# Side-chain edits in a nanobody against a pyridoxamine 5'-phosphate oxidase family protein

The target was a pyridoxamine 5'-phosphate oxidase family protein from Streptomyces coeruleorubidus.

Target sequence: MSPAPVELPAATRVFLTRPHTATFTTLRSDGTPHVTPVRFTFDSTTALARVTTRAAARKARNVAAGGPAARVALCQASGFRWVTLEGRATVTDDPARLAEAVHRYTDRYRAAPPAPLDLVVIEIAVDRLLSLNL

Starting nanobody, numbered sequentially: EVQLVESGGGLVQPGGSLRLSCVGSGRDFNRMVAGWYRQAPGQEPEFLARIGLFGLTTYADSVKGRFTISRDLAKSTVYLQMDYLKPEDTAVYYCNALAVVAGIDAWGQGTQVTVSS

Predicted complex (target, then binder):
Amino acid sequence: MSPAPVELPAATRVFLTRPHTATFTTLRSDGTPHVTPVRFTFDSTTALARVTTRAAARKARNVAAGGPAARVALCQASGFRWVTLEGRATVTDDPARLAEAVHRYTDRYRAAPPAPLDLVVIEIAVDRLLSLNL
Amino acid sequence: EVQLVESGGGLVQPGGSLRLSCVGSGRDFNRMVAGWYRQAPGQEPEFLARIGLFGLTTYADSVKGRFTISRDLAKSTVYLQMDYLKPEDTAVYYCNALAVVAGIDAWGQGTQVTVSS
């Protein structure tokens, strides 16, 4: 069964499709936050956000350790405009899902992502959206 | 460059078991997705199993429940445990290491498995 699309106001949709970094928050095993800048993509038709990274990266390890219940957040801010996407995350190295993440990244950012040997994708099933000035 | 060496093949009776090993060179192998394929004469290669960087396993339907992939990072080795072997499992078995986005798709030379009375 496919997830329901996320309805976005037009301004929010445009904001999320233009190239931009976001902060990405994951939780360590002790519950403390880890926050770094990332590039991401969001597909409103599947409600999936994607972050490519190395398997060894703290953000990937935090998601893997949290299991199917790992909650994460992405916040894209530009001046006084911002959107936060919250949801449950998994990390995968499946070749087809990696290829999709690379294609979506390339579409948004007009360049291929860095491609280390241990490239993985964090897939975020977005279930909450917060925004301001959009 | 990643180099892979398979071992553990041989002749086994139907219903028997074998464990294949694949030793990979260097630190790069441990940072790659690993898998097993087989090829019988005159047929296209068949995917069997894959083990990901976080230990997630994927199996072809034809071997699910009979074959188990596992990995020992300390030994840079990936295993394929094959149980309840059938004559149809007779093939050359190949180990694979994959970093698809980096464009690396390394293969071993293969090990023969023969299941015969």

All structures, and all gains, losses and ties in binding, were computed estimates rather than measurements.

1. The first variant was p.Arg31Lys + p.Leu98Val, in the binder's CDR1 and CDR3. The starting design had no reliable pose, so neither original residue had known contacts. The edited binder was predicted to underperform it. This variant also lacked a reliable pose, leaving the decline unexplained and the parent sequence unchanged.

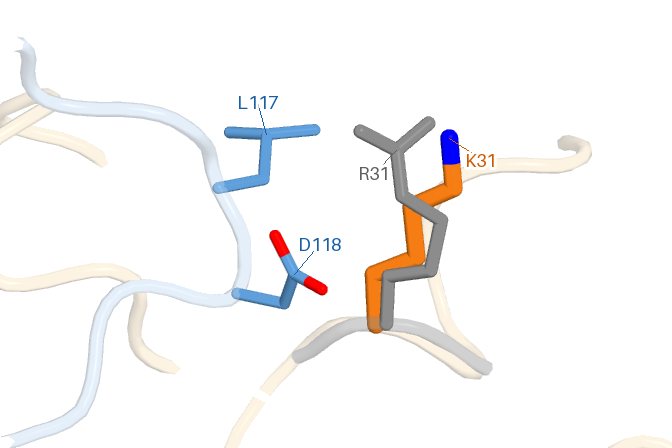
The p.Arg31Lys edit near target Leu117 and Asp118, with the old side chain gray, the new one orange and target residues blue. Each close-up shows one of several predicted models, with close polar atoms joined by dashes; the text counts only contacts that most of the models share.

2. The edit p.Val101Ile enlarged a CDR3 residue whose contacts were likewise unknown. With it, the binder was expected to bind more avidly. A credible pose emerged, with Ile101 against target Leu98, Val102, Ala115 and Leu119. The extra carbon probably helped fill this hydrophobic patch, and the variant became the parent sequence.

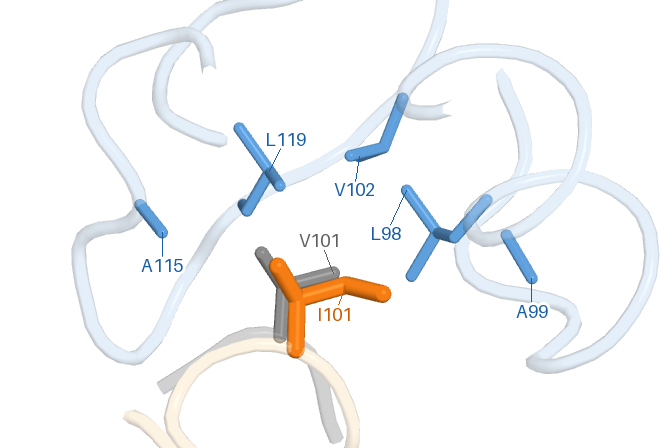
The p.Val101Ile edit with target Leu98, Ala99, Val102, Ala115 and Leu119.

3. Next came p.Phe54Ile + p.Ile104Lys. In CDR2, Phe54 had rested against target Ala55, Ala64, Val91 and Val120, while Ile104 in CDR3 had touched target Leu117. In the calculations, the pair appeared to compromise binding severely. No dependable pose remained. Losing the ring, placing a charge beside a leucine, or both could have been responsible.

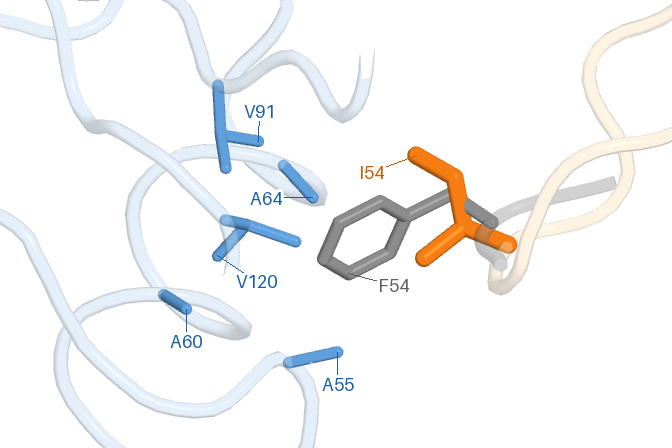
The p.Phe54Ile edit, overlaid on the earlier pose, with target Ala55, Ala60, Ala64, Val91 and Val120.

4. In p.Val33Leu + p.Leu56Phe, the CDR1 valine had touched target Asp93, and the CDR2 leucine had made no lasting contact. Introduced into the binder, the edits improved predicted affinity. Leu33 reached target Pro95 as well as Asp93, and Phe56 grazed target Val91. Either larger side chain might have helped by extending the packing, and both were carried forward.

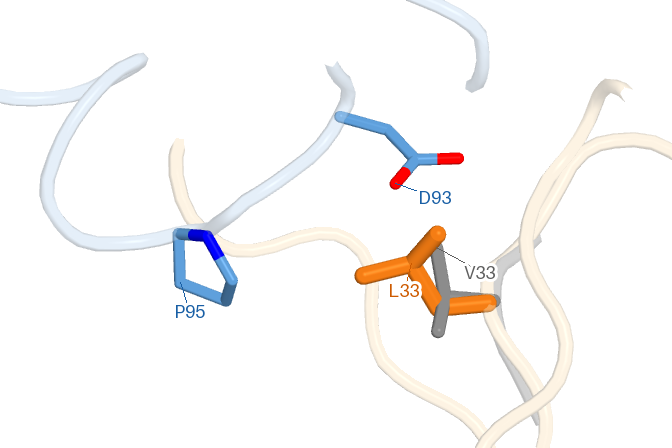
The p.Val33Leu edit with target Asp93 and Pro95.

5. The variant p.Leu53Trp + p.Phe54Ile altered adjacent CDR2 residues. Leu53 had lain against target Ala55 and Asp118, with a backbone hydrogen bond to Asp93, and Phe54 had covered target Ala55, Ala64, Val91 and Val120. The computed verdict was greatly reduced binding. The pose became uncertain. Ile54 had now featured in two large losses, suggesting that the ring mattered, although tryptophan might also have crowded the site.

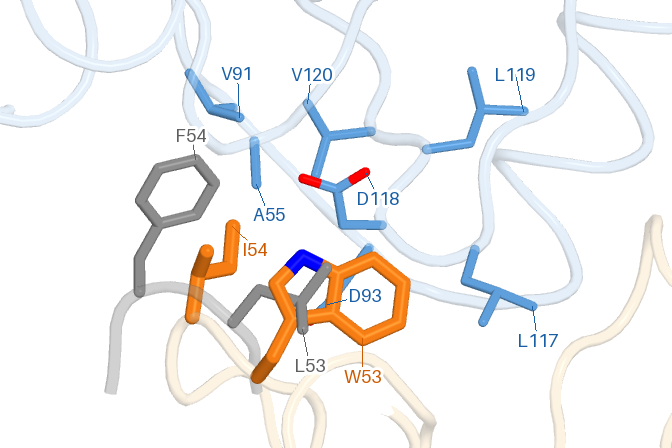
The p.Leu53Trp and p.Phe54Ile edits with target Ala55, Val91, Asp93 and Leu117 through Val120.

6. The pair p.Leu33Asp + p.Ala99Gly replaced the leucine touching target Asp93 and Pro95 and a CDR3 alanine touching target Leu117. This binder was predicted to fall far short of the parent sequence. It had no trustworthy pose. Asp33 might have repelled target Asp93, while glycine removed a methyl group and could have loosened the loop.

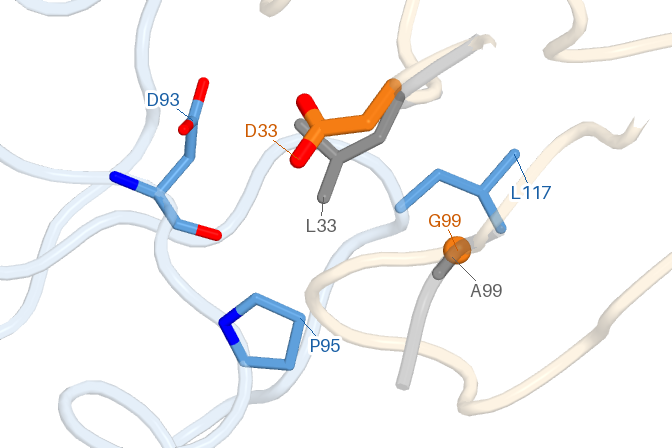
The p.Leu33Asp and p.Ala99Gly edits, overlaid on the earlier pose, with target Asp93, Pro95 and Leu117.

7. The single edit p.Leu53Asn put an amide where leucine had met target Ala55, Asp93 and Asp118. With it, the binder was expected to bind much as before. Asn53 kept the Ala55 contact and the backbone bond, and added a second hydrogen bond to Asp93. However, it left Asp118, and binder Phe54 lost target Val120. The new bond apparently offset the lost packing, and the parent sequence stood.

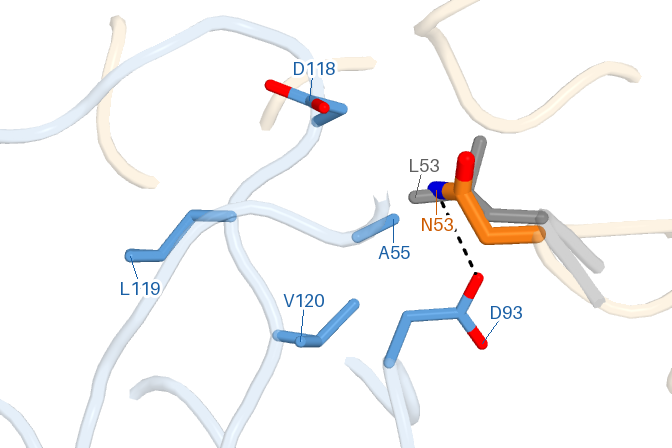
The p.Leu53Asn edit with target Ala55, Asp93, Asp118, Leu119 and Val120.

8. In p.Ala34Leu + p.Ala99Ser, the CDR1 alanine had no consistent target contact, whereas Ala99 had touched target Leu117. As modelled, the edits appeared to weaken binding sharply. No pose could be assigned with confidence. Leu34 might have disturbed the nanobody's own packing, or the serine hydroxyl might have suited Leu117 poorly.

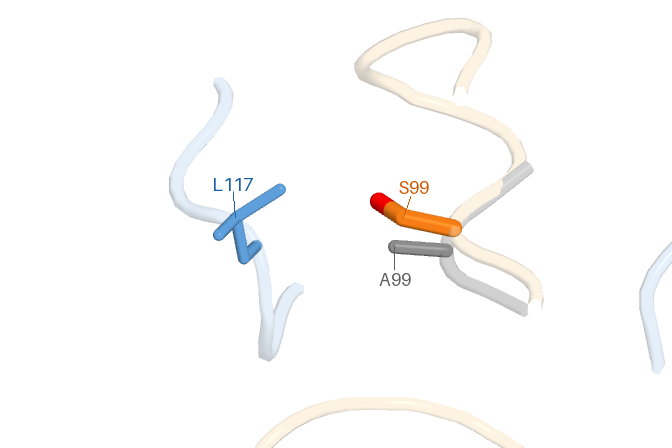
The p.Ala99Ser edit with target Leu117.

9. The edit p.Leu33Gln stood alone, replacing the leucine against target Asp93 and Pro95. It left predicted affinity badly compromised, with no reliable pose. Since glutamine is neutral, charge repulsion could not explain this loss. The position more likely needed leucine's nonpolar surface against the proline ring.

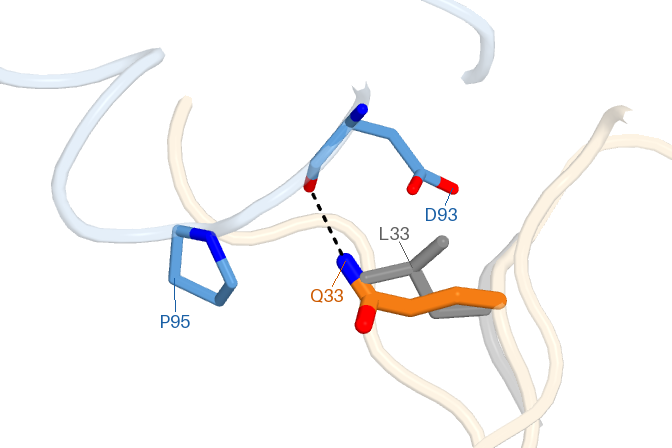
The p.Leu33Gln edit with target Asp93 and Pro95.

10. The variant p.Leu53Phe + p.Phe54Tyr changed the leucine beside target Ala55, Asp93 and Asp118 and the ring on target Ala55, Ala64, Val91 and Val120. The computed verdict was improved binding. Phe53 kept leucine's contacts and added packing on Asp93 and Val120. Tyr54 gave up Val120 but hydrogen-bonded to the Ala55 backbone. Together these gains apparently outweighed a lost salt bridge between binder Arg31 and target Asp118, and both edits entered the parent sequence.

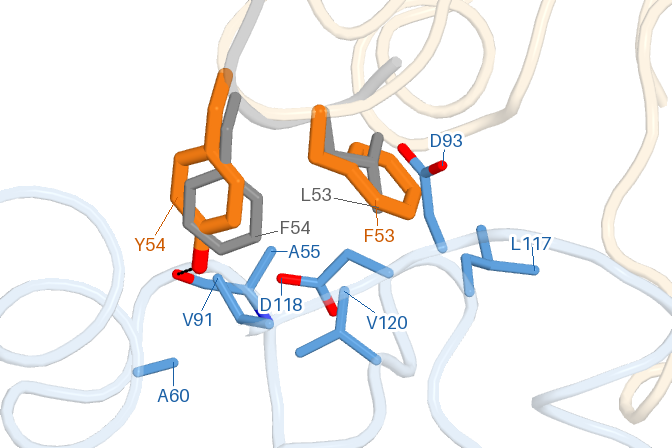
The p.Leu53Phe and p.Phe54Tyr edits with target Ala55, Ala60, Val91, Asp93, Leu117, Asp118 and Val120.

11. Then came p.Arg31Gln + p.Thr58Lys. Arg31 had touched target Leu117 while lying near the similarly charged target Arg54, and Thr58 in CDR2 had no regular partner. The edited binder was predicted to outbind the parent sequence. Gln31 retained Leu117, hydrogen-bonded to Arg54 and formed a backbone-to-backbone bond with target Asp118, while Lys58 only brushed target Asp94. Exchanging repulsion for hydrogen bonds was a plausible cause, though neither edit was tested alone. Both were kept.

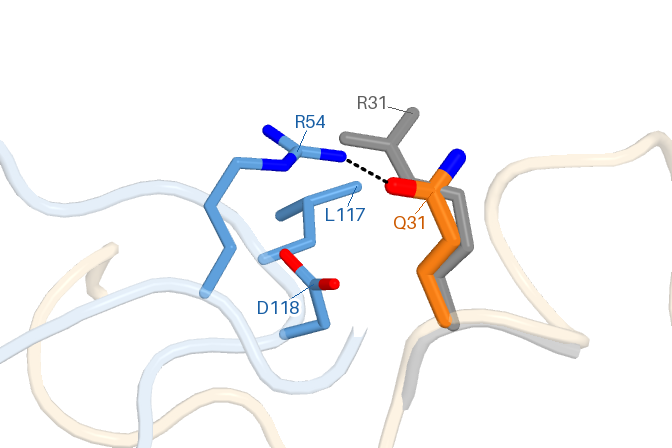
The p.Arg31Gln edit with target Arg54, Leu117 and Asp118.

12. The pair p.Phe53Trp + p.Tyr54Val replaced two rings that together had covered target Ala55, Ala64, Val91, Asp93, Asp118 and Val120. With these edits, the binder was expected to bind far less avidly. The pose was no longer well defined. Valine lacked tyrosine's reach and hydroxyl, and tryptophan might have been too bulky, but their effects were not separated.

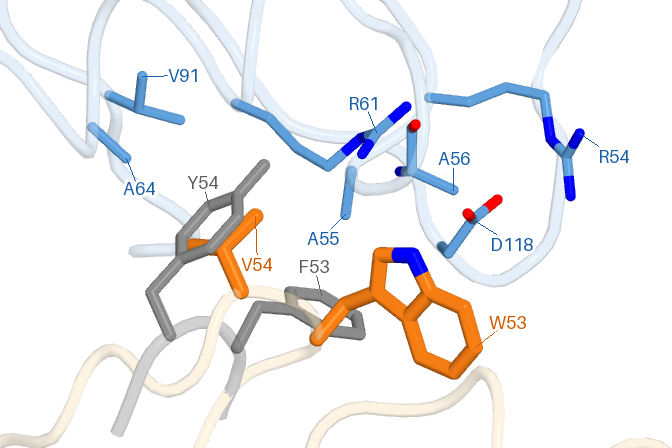
The p.Phe53Trp and p.Tyr54Val edits with target Arg54, Ala55, Ala56, Arg61, Ala64, Val91 and Asp118.

13. In p.Gln31Leu + p.Arg50Lys, the glutamine had engaged target Arg54, Leu117 and Asp118, and the CDR2 arginine had leaned on target Pro95. In the calculations, the pair appeared to impair binding heavily. Leu31 touched Leu117 and Asp118 but made neither hydrogen bond, and Lys50 found no stable contact. Binder Met32 lost target Leu117, and binder Leu33 and Phe53 lost packing on target Asp93. Binder Tyr54 gained contacts with target Asp93 and Val120, apparently too little to compensate.

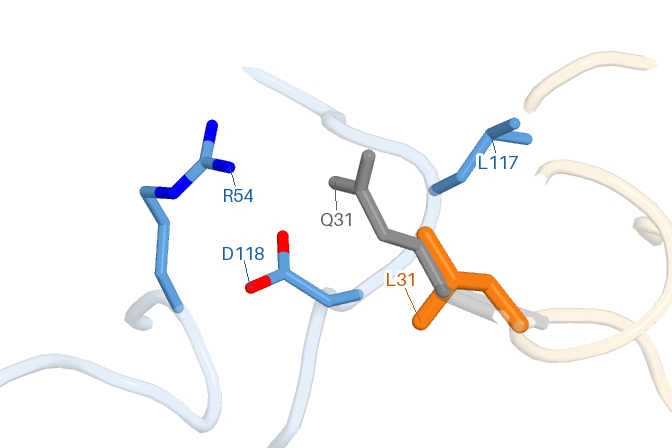
The p.Gln31Leu edit with target Arg54, Leu117 and Asp118.

14. The variant p.Leu33Ile + p.Gly52Ala changed the leucine on target Asp93 and Pro95 and a CDR2 glycine that had skimmed Asp93. Predicted affinity dropped steeply, and no convincing pose remained. Isoleucine's earlier branching might have spoiled the fit, or position 52 might have had no room for a methyl group.

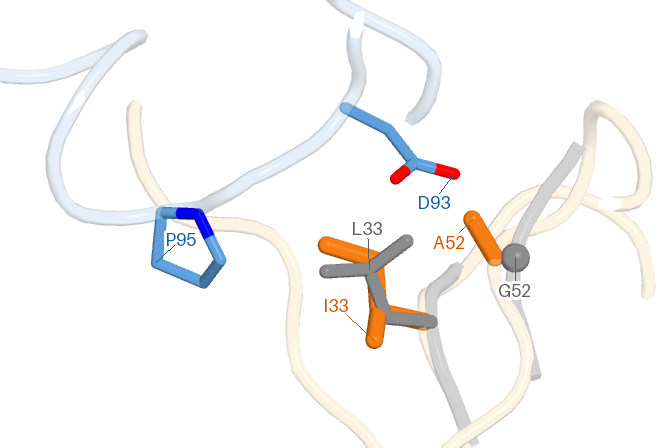
The p.Leu33Ile and p.Gly52Ala edits, overlaid on the earlier pose, with target Asp93 and Pro95.

15. The edit p.Ile101Leu swapped one isomer for another against target Leu98, Val102, Ala115 and Leu119. The computed verdict was reduced binding. Leu101 lost Ala115, and neighbouring binder Val100 lost target Pro95. Since isoleucine had also surpassed valine, this patch seemed sensitive to both size and shape.

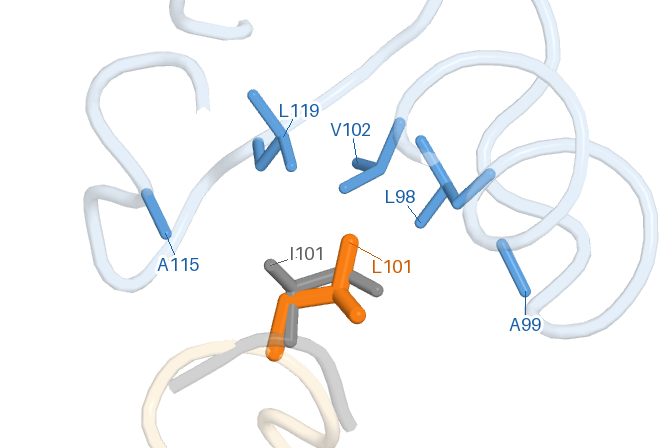
The p.Ile101Leu edit with target Leu98, Ala99, Val102, Ala115 and Leu119.

The best design was variant 11, with a confidently modelled interface and far stronger predicted binding than the start. It carried p.Arg31Gln + p.Val33Leu + p.Leu53Phe + p.Phe54Tyr + p.Leu56Phe + p.Thr58Lys + p.Val101Ile.

Final sequence: EVQLVESGGGLVQPGGSLRLSCVGSGRDFNQMLAGWYRQAPGQEPEFLARIGFYGFTKYADSVKGRFTISRDLAKSTVYLQMDYLKPEDTAVYYCNALAVIAGIDAWGQGTQVTVSS

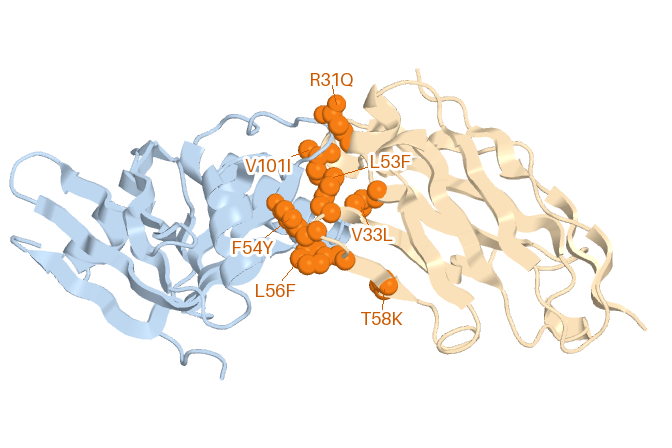
The final complex, with the target pale blue, the binder pale orange and side chains that differ from the start as orange spheres.

For this target, the predictions favored closely fitted nonpolar side chains supported by a few hydrogen bonds. Single edits gave the clearest evidence, for binder Ile101 on the patch formed by target Leu98, Val102, Ala115 and Leu119, and for binder Leu33 against target Asp93 and Pro95. Paired edits supported rings at binder positions 53 and 54, spanning target Ala55, Val91 and Val120, and a neutral hydrogen-bonding residue at 31, beside target Arg54. Binder Asp28, Met32 and Ala99 surrounded target Leu117, binder Arg50 and Val100 met target Pro95, and binder Phe56 rested on target Val91.

The predictions argued against glutamine at binder position 33 and valine or leucine at 101. More tentatively, because these came in pairs, they disfavored aspartate or isoleucine at 33, tryptophan at 53, branched aliphatic residues at 54, positive charge or leucine at 31, and glycine or serine at 99.